Scientist: The target is the GGDEF domain of Escherichia coli RNase E specificity factor CsrD: THGIVMMIRLPDFNMLSDTWGHSQVEEQFFTLTNLLSTFMMRYPGALLARYHRSDFAALLPHRTLKEAESIAGQLIKAVDTLPNNKMLDRDDMIHIGICAWRSGQDTEQVMEHAESATRNAGLQGGNSWAIYDD

The starting minibinder is: NSNGIEIKVSKDGELIPLMLDITKEQLKKALRVIMANGTLDAATADEVLREVFADDPEKLKEGLSKLRKAVQ

This is the structural model for those sequences.
């Protein structure tokens, strides 16, 4: 089997909640969650998961790296349409790590590769994506 | 919008994204199941729910009920 893991990191929920209040931050994350969910409706047979309150993962069986790059680019473009505000910097809101997986690969390794790609996206600055490359 | 579980299936039999609010450990379980099966059809979604919510009977019952409804 083969597919794609996309890890999507948003601003730290706990830090923002401490600064701006839980209710206001939840409303913004609800908006971002709806954006992600809407994008994922185009890819039947996919899973979208939220973990750590501010991190998301999309599991996309049978999708290719090219498709994942296209998804990441469209998502970043969609973020550009959100209102800019003091709580969330629209121009540095998401970092996306992309990793392909194959049958028989260790799940822990796939997760580690996706997380590494996400950190590399963060190092690029701004809204960005990176592919895990051996 | 329900916290924790959202399953969307078109009436034409296609599964729309299964959205879960879960821990990192539960995400790894979901990934393992999907990697092993290669698809996320209704049977694989059932297996994901059972693996992910093995220790949460209320969420498992809710998830399986929603999945069952969605594929009808």
């Amino acid at each position: 089997t083969h597919g794609i893991v996309m890890m999507i990191r948003l601003p730290d929920f706990n830090m923002l909640s401490d600064t701006w209040g839980h209710s206001q931050v939840e409303e913004q994350f609800f908006t971002l969650t709806n954006l992600l969910s809407t994008f994922m409706m185009r890819y039947p047979g996919a899973l979208l998961a939220r973990y750590h309150r501010s991190d998301f993962a999309a599991l996309l069986p049978h999708r290719t790296l090219k498709e994942a790059e296209s998804i990441a680019g469209q998502l970043i473009k969609a973020v550009d349409t959100l209102p800019n505000n003091k709580m969330l910097d629209r121009d540095d809101m998401i970092h996306i790590g992309i990793c392909a997986w194959r049958s028989g690969q260790d799940t822990e390794q796939v997760m580690e590769h996706a997380e590494s790609a996400t950190r590399n996206a963060g190092l690029q600055g701004g809204n960005s994506w990176a592919i895990y490359d051996d | 919008n329900s916290n924790g579980i959202e399953i969307k299936v078109s009436k034409d039999g296609e599964l729309i994204p299964l959205m879960l609010d879960i821990t990192k450990e539960q995400l790894k379980k979901a990934l393992r199941v999907i990697m092993a099966n290669g698809t996320l059809d209704a049977a694989t979604a059932d297996e994901v729910l059972r693996e992910v919510f093995a220790d949460d009977p209320e969420k498992l019952k809710e998830g399986l009920s929603k999945l069952r409804k969605a594929v009808q």

Colleague: Every structure and every change in binding here is a prediction, not a measurement.

Scientist: Is a gain, a loss or no change predicted from M19V, K24F and K28R together?

Colleague: Probably a loss, so the starting design remains the current lead. In the binder's first helix, F24 touches target Y51, M111 and E115 but gives up lysine's salt bridge to E115, while R28 keeps the bridge to target E108. V19, on the second strand, rests against target L48. The lost charge pair may matter, but no substitution is isolated.

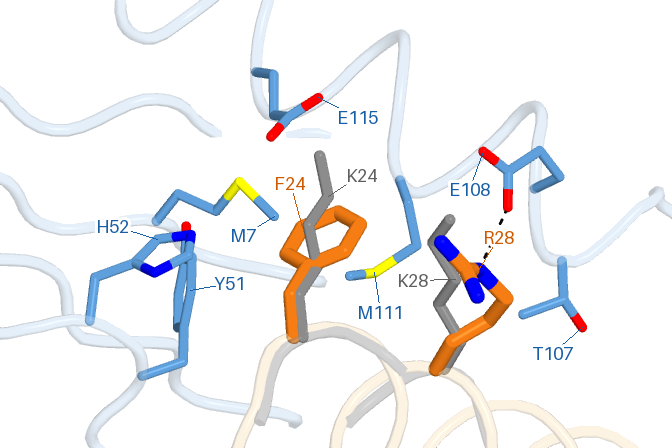
K24F and K28R near target Y51, E108, M111 and E115, with old side chains gray, new ones orange and target residues blue. The close-ups each come from a single predicted structure, whose polar contacts are dashed; the text counts only contacts that most of the models share.

Scientist: How does L18W, on the second strand, fare against the current lead?

Colleague: It is predicted to fare better, and is kept. Leucine only grazes target L48, whereas tryptophan reaches T33, L48 and F56. Its broad ring plausibly covers nonpolar surface that leucine misses in this pose.

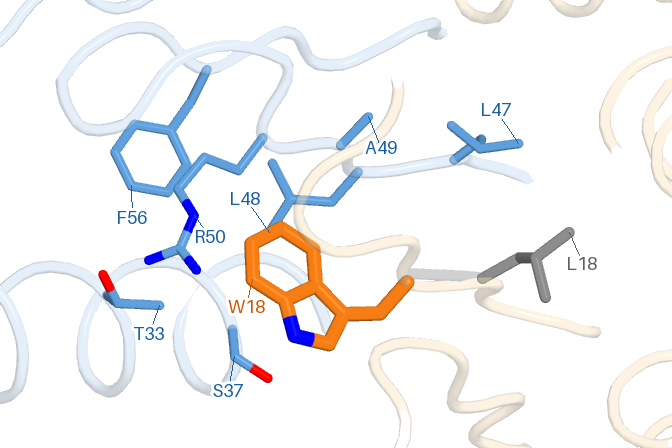
L18W with target T33, L48 and F56.

Scientist: Does predicted binding rise after G38S, in the loop following the first helix?

Colleague: No, it stays flat, and glycine remains. Either residue makes a backbone hydrogen bond to target H62, and serine's added touch on target T1 seems to offer little.

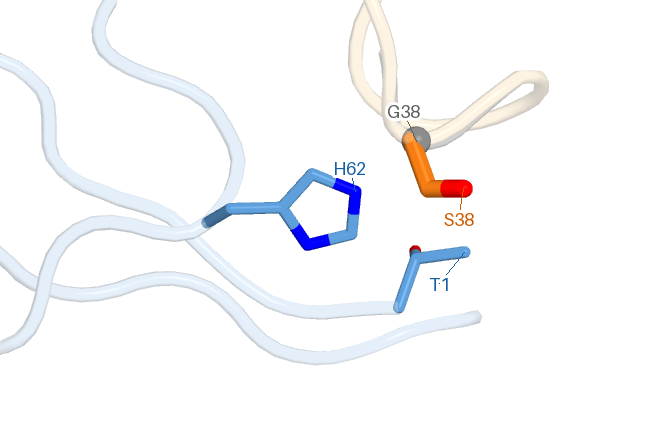
G38S beside target T1 and H62.

Scientist: With P17M, is binding tightened or loosened?

Colleague: Tightened, by the look of the prediction, so M17 joins the current lead. This strand position keeps its contact with target L47 and its backbone hydrogen bond to L48, and adds one to A46. Proline lacks a backbone NH, so replacing it likely lets the binder and target strands pair more fully.

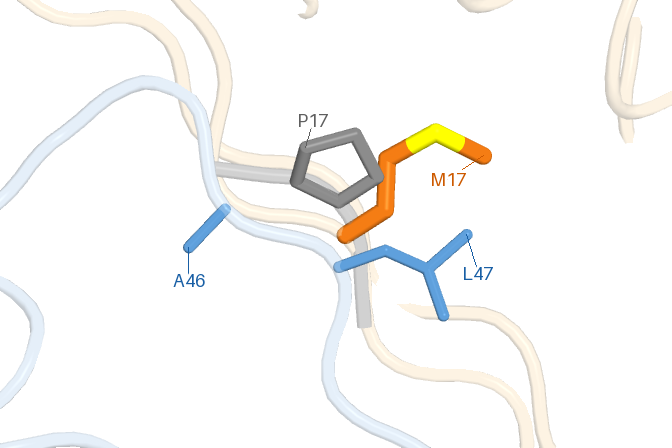
P17M beside target A46 and L47.

Scientist: Gain, loss or no change from L15E, W18L and G38N?

Colleague: A slight predicted gain, and all are carried forward. The binder's strand shifts register: L18 gives up tryptophan's wide reach but takes over the backbone bonds to target A46 and L48, while binder I16 pairs with target G45 and A46. Loop residue E15 now just leans on target P44 and G45. N38 adds hydrogen bonds to target H62 and the backbone of H2. The new pairing may offset the lost ring, though the credit cannot be divided.

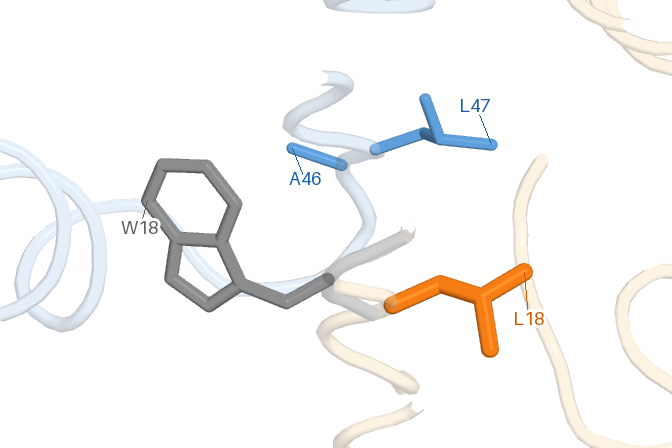
W18L near target A46 and L47, with the old binder laid onto the new pose.

Scientist: How does R32K in the first helix compare?

Colleague: About equally in the prediction, so arginine stays. Lysine sits more closely against target T107, but the charge is unchanged and that contact appears unimportant.

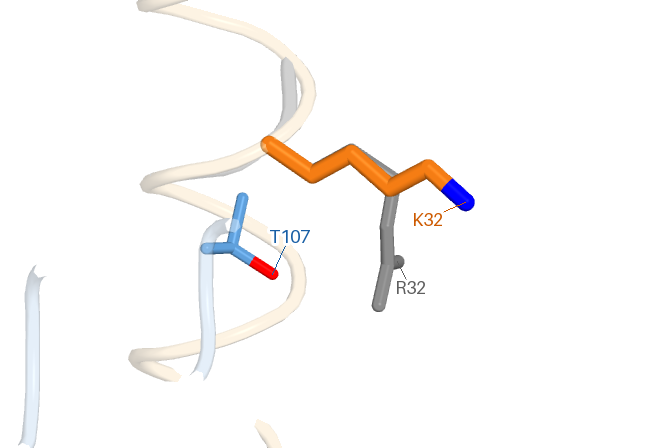
R32K beside target T107.

Scientist: Does binding rise after D21W, I22Y and L31I?

Colleague: No, it is predicted to fall sharply, and the set is dropped. At the strand's end, W21 lies against target R50 and F56 but forfeits aspartate's salt bridge to R50. Loop residue Y22 adds contact with target L47. In the helix, I31 loses target V5, W101 and V110, perhaps because isoleucine branches too near the backbone to fill that hydrophobic patch. Any of these substitutions could contribute.

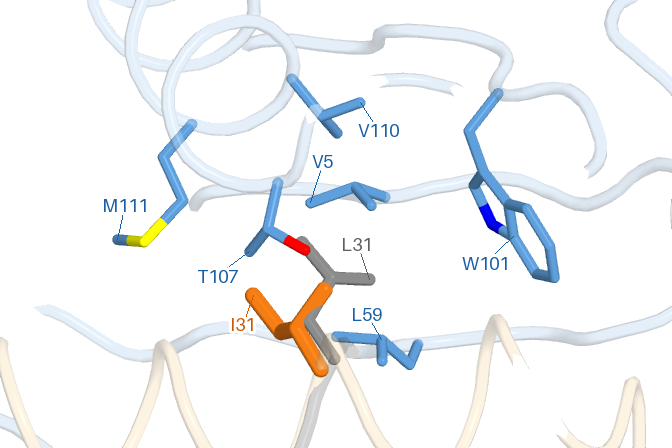
L31I among target V5, L59, W101, T107, V110 and M111.

Scientist: Do M17P, M35K and T44V tighten or loosen binding?

Colleague: They loosen it greatly, as modelled, and none is kept. Proline largely withdraws from target M40, M41 and A46, and neighboring binder I16 loses its backbone bonds to target G45 and A46. K35 hydrogen-bonds to the backbone of target Q105, but brings a charge beside W101 and loses V110. Binder position 44, in the second helix, has no lasting contact either way. Disturbed strand pairing is one plausible cause.

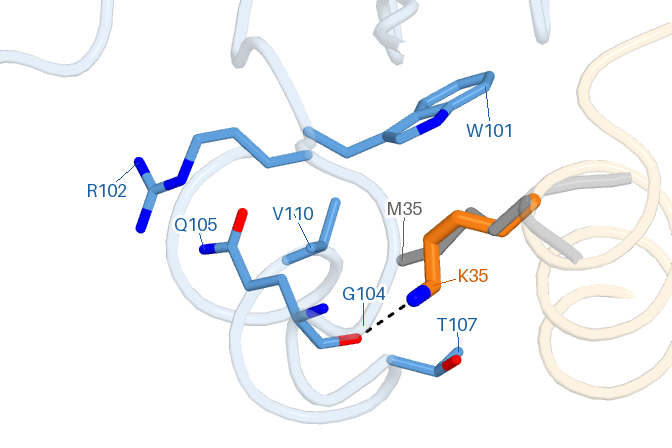
M35K near target W101, Q105, T107 and V110.

Scientist: Is it a gain, a loss or no change with I22D, T23M and L27W?

Colleague: A predicted loss, so the current lead stands. Loop residue M23 gains target A49 and Y51, and helix residue W27 extends to target M7. However, D22 loses isoleucine's contact with target A49, and binder K24 loses its salt bridge to target E115. The added bulk apparently fails to compensate, or may itself displace neighbors.

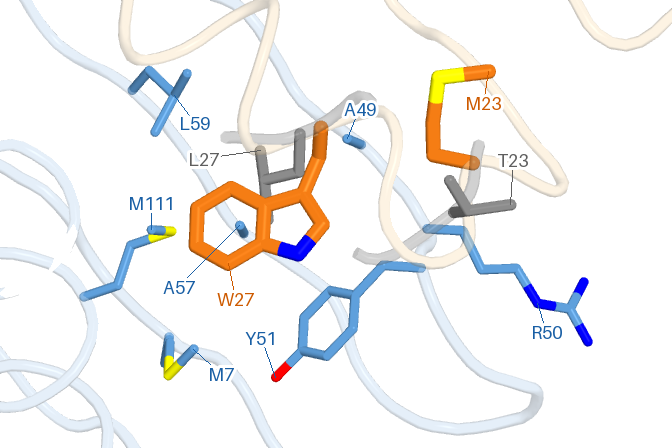
L27W and T23M with target M7, A49, Y51, A57, L59 and M111.

Scientist: How does A30W, in the first helix, fare?

Colleague: Far worse in the prediction, so alanine stays. Alanine hardly reaches target L47 and L59, while tryptophan presses on both, plus L48 and A49. Meanwhile, binder I16 loses its backbone bonds to target G45 and A46. I infer that the ring acts as a wedge, disturbing the adjacent strand pairing.

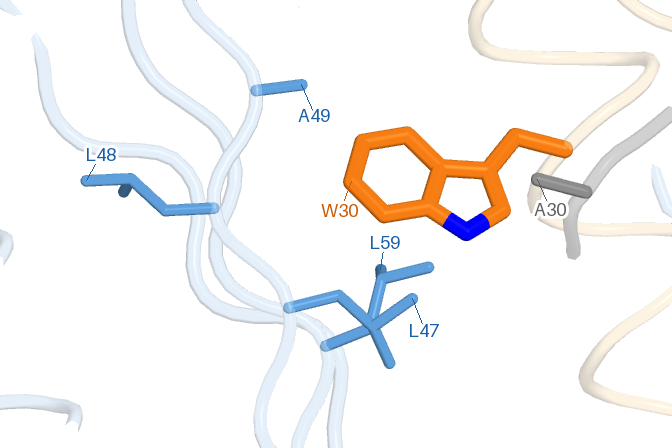
A30W with target L47, L48, A49 and L59.

Scientist: Does binding rise after I22E alone?

Colleague: No, predicted binding falls, and isoleucine is retained. The backbone bond to target R50 survives, but the contact with A49 goes, and binder N38 loses some hydrogen bonding too. Aspartate also loses target A49, suggesting that this spot suits a nonpolar side chain despite the nearby arginine.

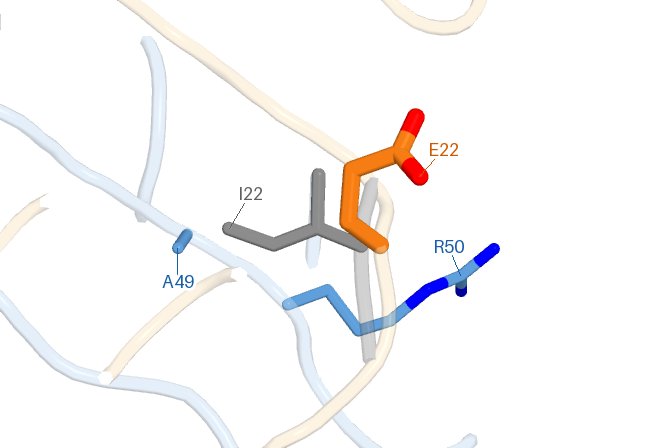
I22E beside target A49 and R50.

Scientist: With M17F, is modelled binding tighter or looser?

Colleague: Seemingly neither, so methionine remains. Phenylalanine covers the same target M40, M41 and A46 and adds L48. Both side chains are hydrophobic, which may be all this surface needs.

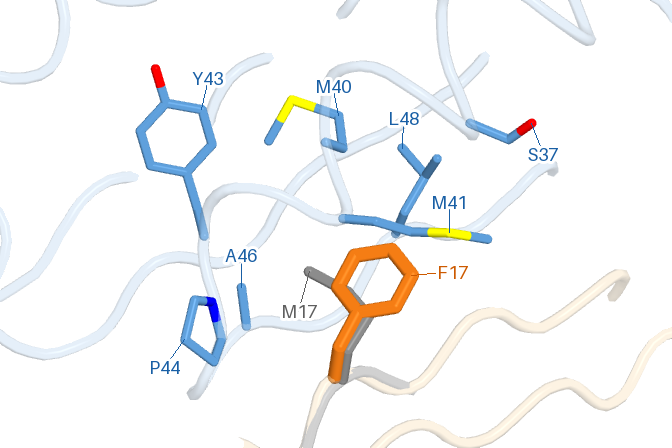
M17F among target M40, M41, A46 and L48.

Scientist: Gain, loss or no change from the loop substitutions E15V, I22W and T23F?

Colleague: A computed loss, and they are set aside. V15 takes the backbone bonds to target G45 and A46 away from binder I16. W22 keeps target A49 and R50 and adds L47, while F23, like threonine, only skims target Y51. Altered pairing or excess bulk could be responsible, but this step cannot separate them.

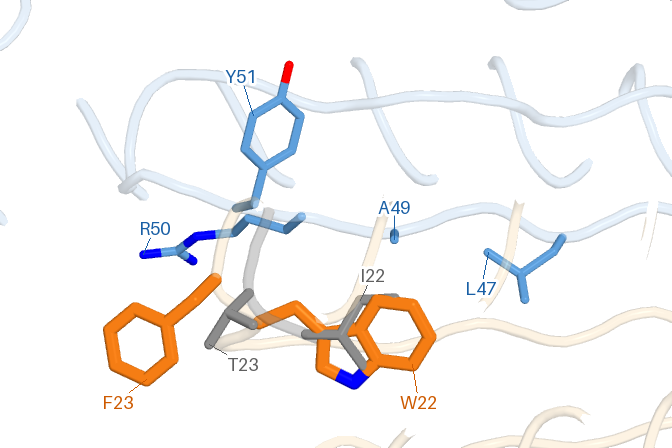
I22W and T23F near target L47, A49, R50 and Y51.

Scientist: How does the reversion N38G compare with the current lead?

Colleague: It is predicted to fare about equally, and asparagine stays. Glycine loses the touch on target T1 and the side-chain hydrogen bonds to H2 and H62, but keeps its backbone bond to H62. Together with the serine result, this suggests the side chain here matters little.

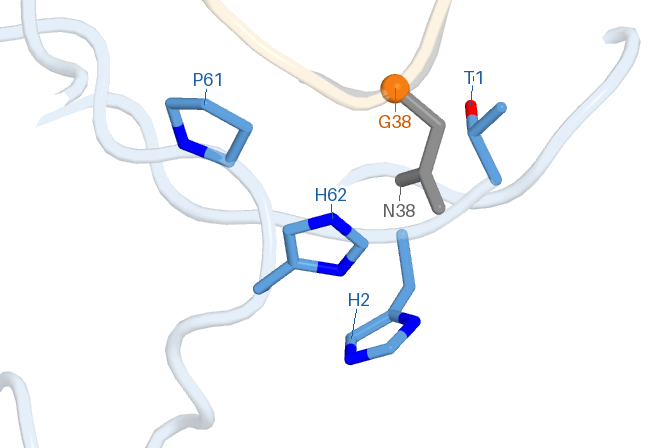
N38G with target T1, H2, P61 and H62.

Scientist: Does binding rise after L20Y, on the second strand?

Colleague: No, it is expected to fall, so leucine is kept. L20 makes backbone hydrogen bonds with target L48 and R50, whereas tyrosine loses them and touches target T33 instead. Accommodating the ring seems to pull the strand out of its pairing.

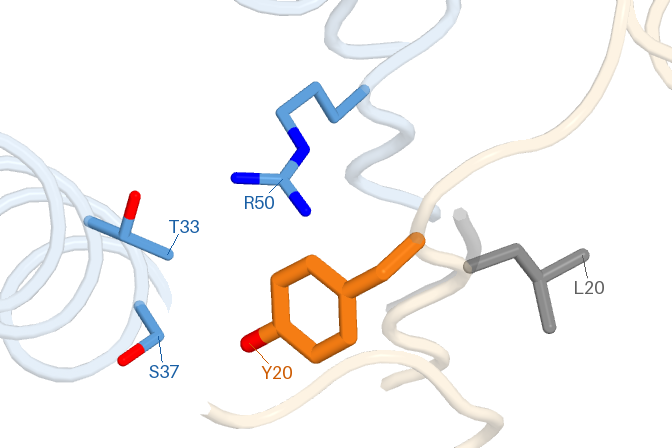
L20Y near target T33, S37 and R50, with the old binder laid onto the new pose.

Scientist: Does M19V by itself tighten or loosen binding?

Colleague: Neither, going by the prediction, and it is not adopted. Valine keeps target L48 but falls short of S37 and M41, so methionine's longer reach looks dispensable.

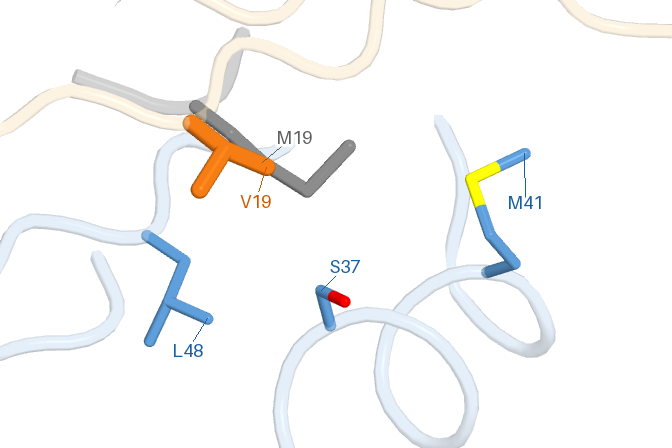
M19V beside target S37, M41 and L48.

Scientist: Gain, loss or no change from I22V?

Colleague: Essentially no predicted change, so isoleucine remains. Valine preserves the backbone bond to target R50 and settles against Y51 instead of A49. Unlike glutamate, it keeps a nonpolar contact, which may explain why it is tolerated.

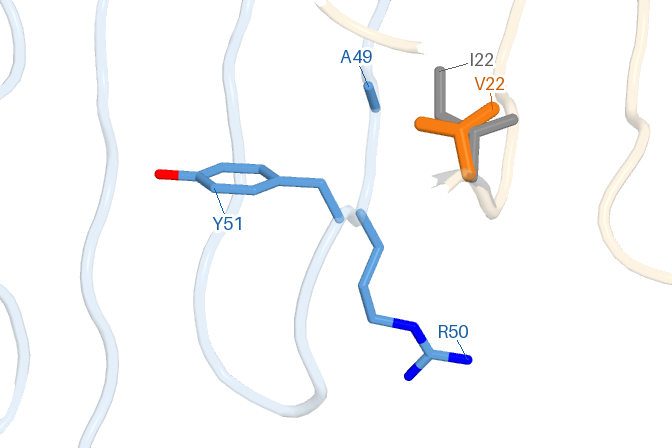
I22V with target A49, R50 and Y51.

Scientist: How does K24Y fare?

Colleague: About equally, as computed, and lysine stays. Tyrosine still lies against target Y51 and M111, and replaces the salt bridge to E115 with a hydrogen bond. A neutral polar partner therefore seems sufficient, something the earlier phenylalanine cannot supply.

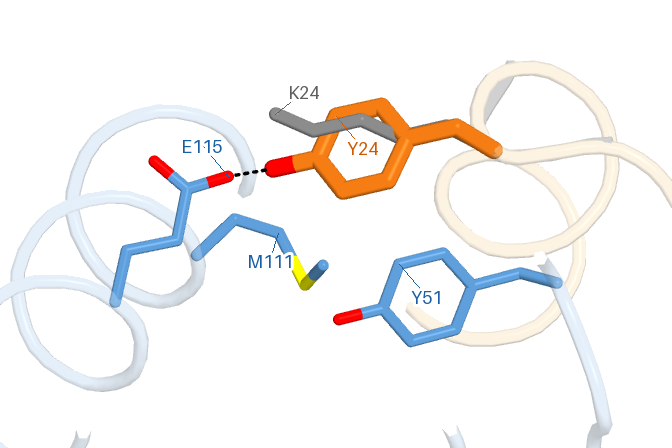
K24Y with target Y51, M111 and E115.

Scientist: Which design comes out best overall?

Colleague: The one carrying L15E, P17M and G38N, with position 18 back at leucine. It is predicted to bind far better than the start, with a confidently modelled interface. Its sequence is: NSNGIEIKVSKDGEEIMLMLDITKEQLKKALRVIMANNTLDAATADEVLREVFADDPEKLKEGLSKLRKAVQ

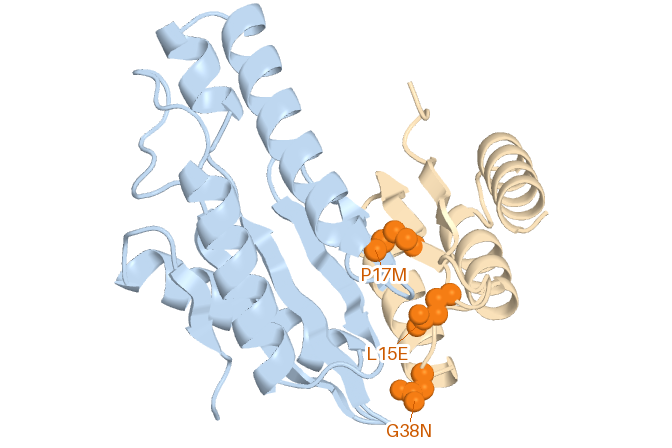
The whole final complex, with the target pale blue, the binder pale orange and side chains that differ from the start as orange spheres.

Scientist: So what does this target want from a binder?

Colleague: The predictions favor a paired strand beside a hydrophobic helix face. Binder I16, L18, L20 and I22 make backbone bonds along target G45 to R50. Methionine or phenylalanine suits binder position 17, methionine or valine suits 19, and isoleucine or valine suits 22, while D21 pairs its charge with target R50.

On the helix, binder L27, L31, I34 and M35 cover the nonpolar patch around target L59, W101 and M111. At its edge, lysine or tyrosine at binder position 24 meets target E115, and binder K28 meets target E108. Binder positions 32 and 38 tolerate the substitutions tried.

The predictions disfavor proline at binder position 17, an acid at 22, tyrosine at 20 and tryptophan at 30. L31I and M35K are suspect, though seen only in combinations. Extra side-chain contact generally does not pay when it costs backbone pairing.